Side-chain changes in a minibinder against a bacterial CENP-V/GFA domain-containing protein

The target, a bacterial CENP-V/GFA domain-containing protein, has the sequence: MSRSVTGGCRCGAVRYDLTPDRLPPVYCCHCRDCQTWSGSAFVEQAVVPANALSITKGAPTEQAFTTPIGVISRQFGCPACFSRLYTASPSRPGMLTLRAGTLDASDAVMPIAHIWTKRMQRWITLPDGVPAFAENAPADAFAAILSRAVRGEAT

The starting design, an 80-residue minibinder, has the sequence: SDKYDEEVVMILLMIASDAEKKGDAADMNGTLSITKDMIEDFPNEVKKYEKQFLEILGKFDENLAKEFKAALDEGLRRAQ

The predicted pose of the binder on its target:
């Protein structure tokens, strides 16, 4: 029997499941906005289909954030403890960007890429063989990385 | 296969659509190459979007549409 991959906020008030019984491909963003949002050196993120994520306890609240270029990011988090769980954008309909640190099995995450490394904190050493990009990855390069990740896990 | 495999196919379709609108041959050829890699492992997932791929590729370059169709047909044949 397949088991859902599960996660939630720090206080336990909001919980979710992912339908596939495996971790999604995860990448790290080192940009300054991600550092500020998290209060940490970087954020672990995964793009997942919206229909792959189901809220199983509580309800997240939405906060809208407008980027400097005018794009609206819809951010969803726990109203009690402020853990941010995922974001949605009109530019990527049907997809969510999940904060992978909210997964219960977050210690099993192995990031497949790092972006915005030009802002990476100096103490960080990136693993050999994992693609790293000074800013955003070009779309086709990112798709190739994702393709290799899901193809390697198909067996 | 699962929703993550299909998500990659959907992302490739989005990239191909953008490349067609921009007339970006490098992006289109790169995207087709990755799509053919996905066909090797997930031909049935790519088949779900066959019409959309053929429309986009055909608008851009009829030969790329033919290349995609040949790769998909072969991938489906091998999966049987």

The binder meets the target mainly through two helices. Helix 1 runs from the target loop around P20 and R22, past the strand residues V47 to P49 and M95, toward A139. Helix 2 and the loop after it lie against the helical stretch of the target from D140 to R151. All structures and effects described here come from comparing computed models, and none is measured. Each design modifies, and is judged against, the best one so far, called the incumbent.

The V8F variant is predicted to bind far more weakly than the incumbent. V8, in binder helix 1, nestles against target L146, S147 and V150, whereas the phenylalanine variant cannot be placed reliably. The ring is probably too large for a space that suits valine.

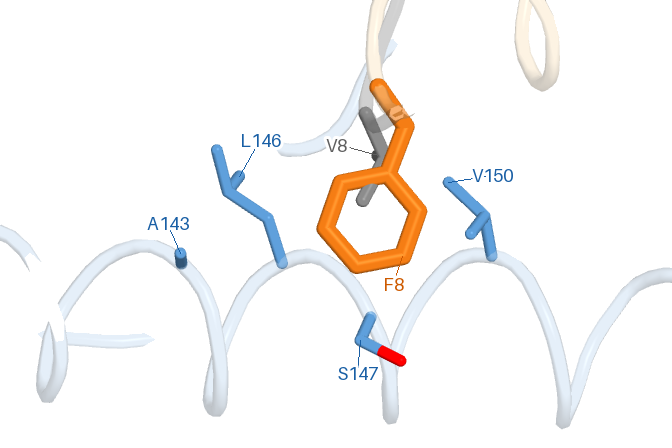
V8F is overlaid on the earlier pose beside target A143, L146, S147 and V150, with the old side chain gray, the new one orange and target residues blue. Throughout, dashed lines are the polar contacts of just the one model drawn; the discussion ignores those that don't recur across predictions.

I11K amounts to a large predicted setback. The binder's I11, a turn further along helix 1, rests on target M95, and with lysine no dependable complex emerges. A plausible cause is the cost of putting a charge into a nonpolar contact.

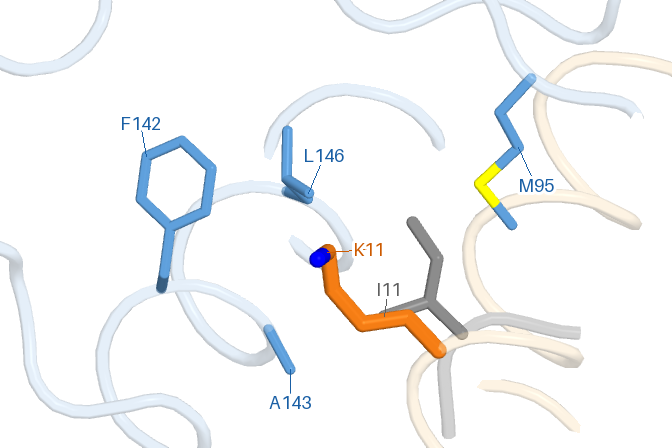
I11K is shown with target M95, F142, A143 and L146.

For K3R, the models point to a large loss in affinity. K3, at the start of binder helix 1, lies against target T19 and A52 and hydrogen bonds to the backbone of N51. Arginine keeps the charge but leaves the binding mode uncertain, suggesting that positive charge alone is insufficient.

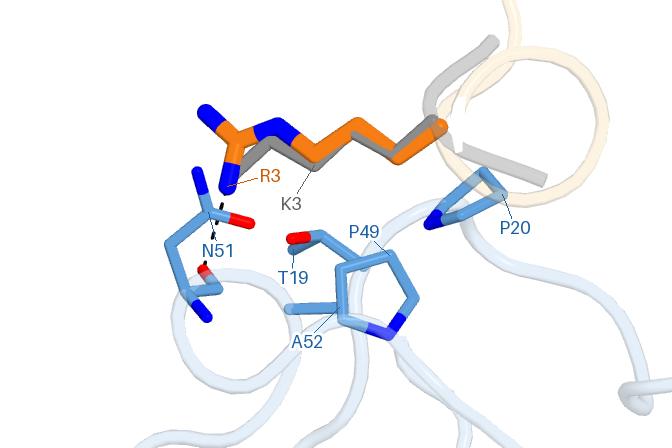
K3R is shown with target T19, P20, P49, N51 and A52.

With D5Q, the modelled interaction loses strength against the incumbent. D5 in binder helix 1 forms a salt bridge with target R22; glutamine instead leans on target V150, and binder Y4 parts from target P49. These contacts do not establish which difference, if any, is responsible.

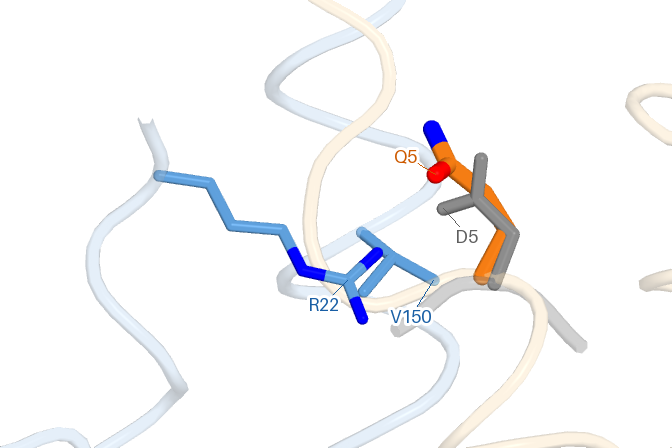
D5Q is shown with target R22 and V150.

The computed verdict on Y4W is a setback. Y4 in binder helix 1 contacts target P20, R22, P24 and P49. Tryptophan keeps these, adds L18, L23, P25, V48 and A52, and hydrogen bonds to the backbone of R22 and L23. However, binder K3 and E7 lose their hydrogen bonds to the target backbone at N51 and V48. The larger ring may gain its contacts at the expense of its neighbours' fit.

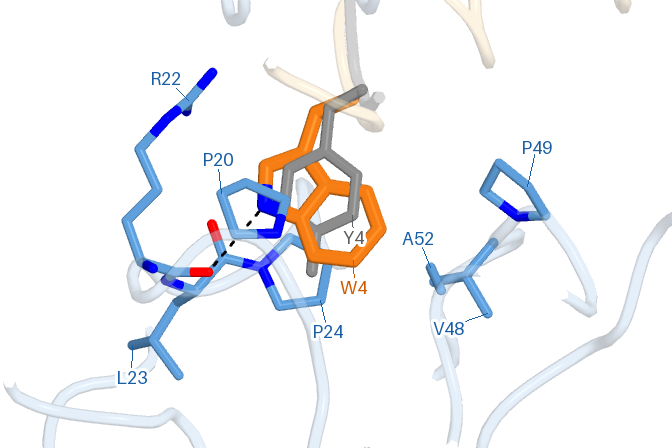
Y4W is shown with target P20, R22, L23, P24, V48, P49 and A52.

K3L reads as a large loss in predicted affinity. Leucine offers hydrocarbon that might cover target T19 and A52, but has no counterpart to the amino group with which lysine can reach the N51 backbone. No credible placement is found, so the cause remains open.

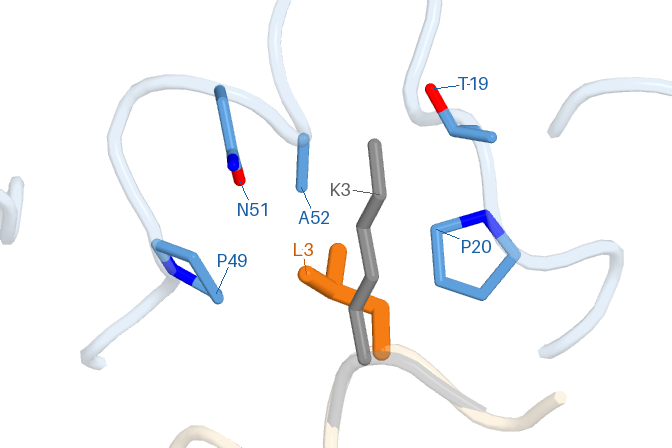
K3L is overlaid on the earlier pose beside target T19, P20, P49, N51 and A52.

The K3T interaction is expected to be far weaker than the incumbent's. Threonine gives up lysine's contacts with target T19, N51 and A52 and only grazes P20. Binder Y4 shifts from target P49 toward L23 and P25, binder D2 loses its salt bridge to target R22, and binder E7 its hydrogen bond to target V48. A short, branched residue seems to unsettle this end of the helix.

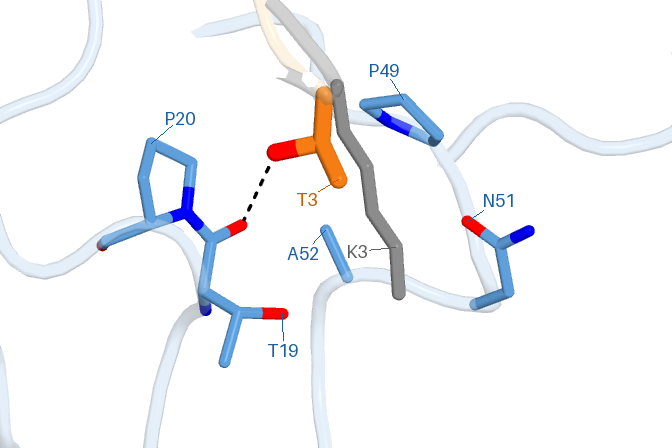
K3T is shown with target T19, P20, P49, N51 and A52.

K3N is, in sum, a predicted setback. Of lysine's target partners, asparagine retains only A52. Binder Y4 shifts as it does with threonine, while binder D5 and E7 lose their polar links to target R22 and V48. Taken together, these replacements suggest that the position favors lysine's combination of a long, slender chain and a compact charged tip.

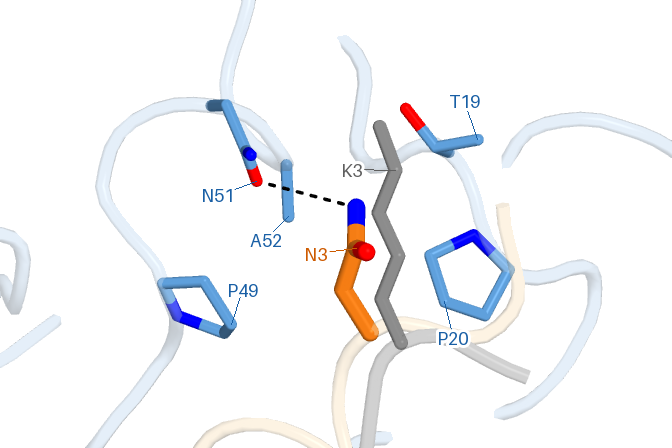
K3N is shown with target T19, P20, P49, N51 and A52.

D41Y probably makes no real difference to predicted affinity. D41 in binder helix 2 lies against target R151 and forms a salt bridge with it; tyrosine keeps the contact without the charge pairing. Binder Y4 gains target P25, while binder I34 loses target A143 and binder D37 its backbone hydrogen bond to R151. An aromatic ring against arginine may offset these losses, but the change is not retained.

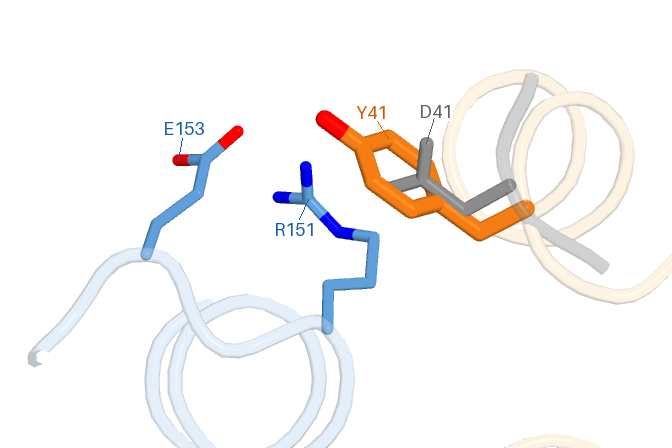
D41Y is shown with target R151 and E153.

The F42Y variant loses a great deal of modelled strength. F42, in the binder loop after helix 2, sits against target V150 and R151, and adding a hydroxyl leaves no trustworthy arrangement of the complex. The ring tip may lack either room or a partner for a polar group.

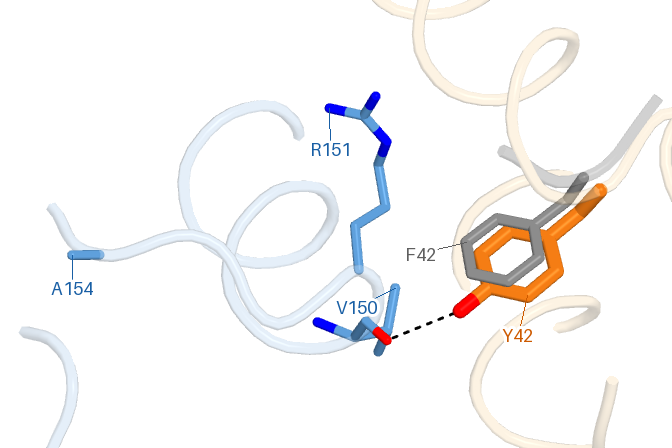
F42Y is shown with target V150, R151 and A154.

E7G amounts to a predicted improvement. E7 in binder helix 1 lies along target V47, V48 and P49 and hydrogen bonds to the V48 backbone, whereas glycine merely brushes P49 and M95. Binder M10 now reaches target P49 and G94, and binder Y4 exchanges target P49 for L23. Removing a carboxylate from this largely nonpolar strand may let the helix settle more comfortably, outweighing the lost hydrogen bond. E7G is carried forward.

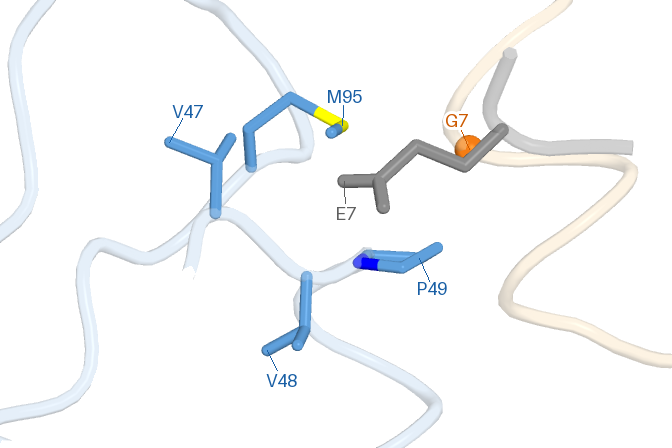
E7G is shown with target V47, V48, P49 and M95.

For D27V, the models indicate a large gain in affinity. D27 in binder helix 2 holds a negative charge close to target D140, which is also negative. Valine makes only marginal contact with D140, so the benefit most likely comes from relieving repulsion. The incumbent now carries E7G and D27V.

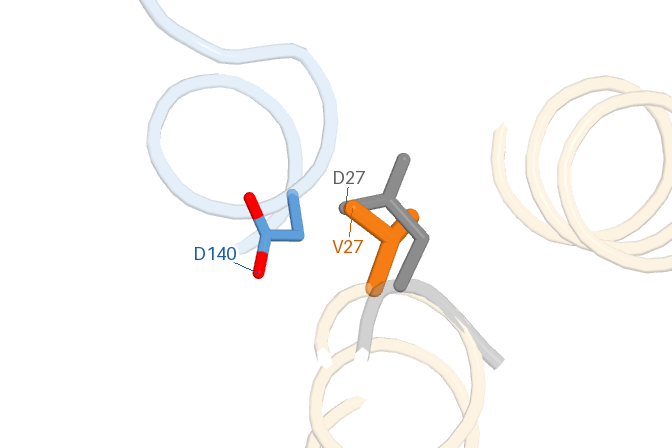
D27V is shown with target D140.

With T31R, the computed interaction is far weaker than the incumbent's. T31 in binder helix 2 skims target D140, and arginine, which might have paired with that acid, only skims A139. Binder M38 takes over target A143 and A144 from binder I34, and binder D37 loses its backbone hydrogen bond to target R151. The bulky side chain appears to disturb the seating of helix 2.

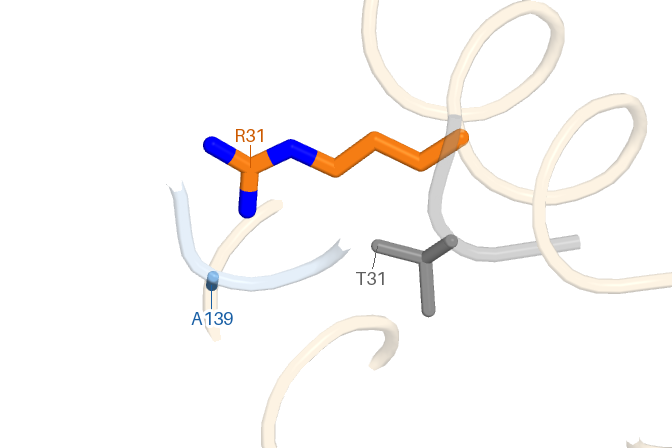
T31R is shown near target A139, with the old binder overlaid on the new pose.

The computed verdict on D5A is an improvement. Alanine gives up the salt bridge to target R22 and scarcely meets V150. Binder Y4 gains target T19 and P25, while binder D2 and I34 lose contact with target P20 and D140, respectively. The bridge is evidently dispensable here. Since glutamine also removed it and fared worse, alanine's small size or helical preference may be what helps, although the two were tried in different incumbents. D5A joins E7G and D27V.

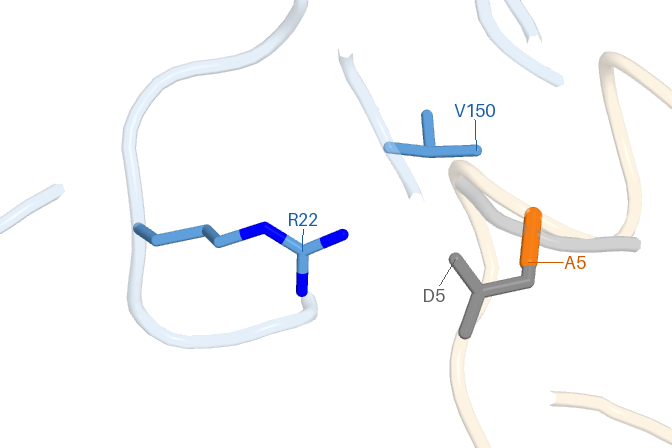
D5A is shown with target R22 and V150.

Y4R reads as a large loss in expected affinity. In the incumbent, binder Y4 contacts target T19, P20, R22 through P25 and V48, and hydrogen bonds to the R22 backbone. Arginine keeps only P20, R22 and P24 of these, adding V150 and a salt bridge to E153. Elsewhere, binder K3 gains a hydrogen bond to target N51, and binder L12 meets target A143. These gains apparently cannot repay the loss of the ring and the placement of a like charge beside R22.

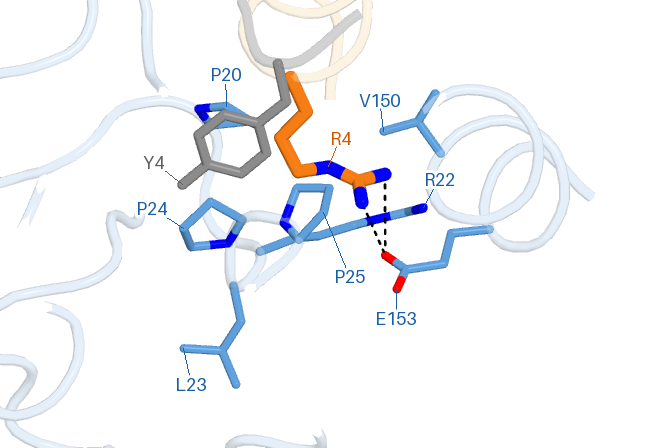
Y4R is shown with target P20, R22, L23, P24, P25, V150 and E153.

The F42Q variant loses predicted strength against the incumbent. Where the binder's phenylalanine covers target V150 and R151, glutamine makes only glancing contact with V150. Together with the tyrosine result, this suggests a preference for a wholly nonpolar ring.

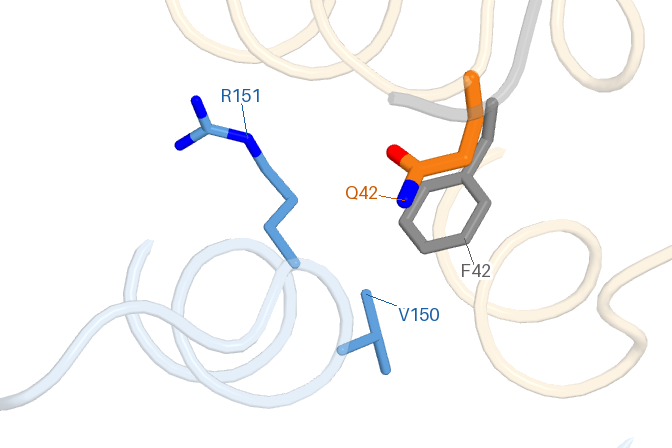
F42Q is shown with target V150 and R151.

The best design overall combines D5A, E7G and D27V. It is predicted to bind far better than the start, and its interface is modelled with confidence.

Its sequence is: SDKYAEGVVMILLMIASDAEKKGDAAVMNGTLSITKDMIEDFPNEVKKYEKQFLEILGKFDENLAKEFKAALDEGLRRAQ

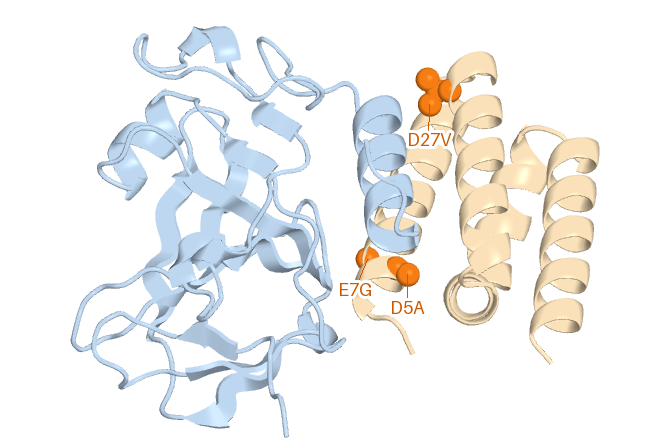
The final complex is shown with the target pale blue, the binder pale orange and the side chains that differ from the start as orange spheres.

The predictions favor a binder that holds the target's T19 to P25 loop and nearby A52 with lysine at position 3 and tyrosine at position 4; no replacement tried at either does as well. They also favor well-fitted nonpolar side chains: a compact V8 against target L146, S147 and V150, I11 against target M95, and F42 against target V150 and R151. Binder M10, I34 and M38 extend this surface, though their contributions are untested. Binder D37, E40 and D41 engage target R151, and position 41 accepts either aspartate or tyrosine.

At binder positions 5, 7 and 27, the models prefer small, uncharged residues, even at the cost of a salt bridge or hydrogen bond. They disfavor an acid facing target D140, a large side chain at binder position 8 or 31, a positive charge at 4 or 11, and a polar group at 42.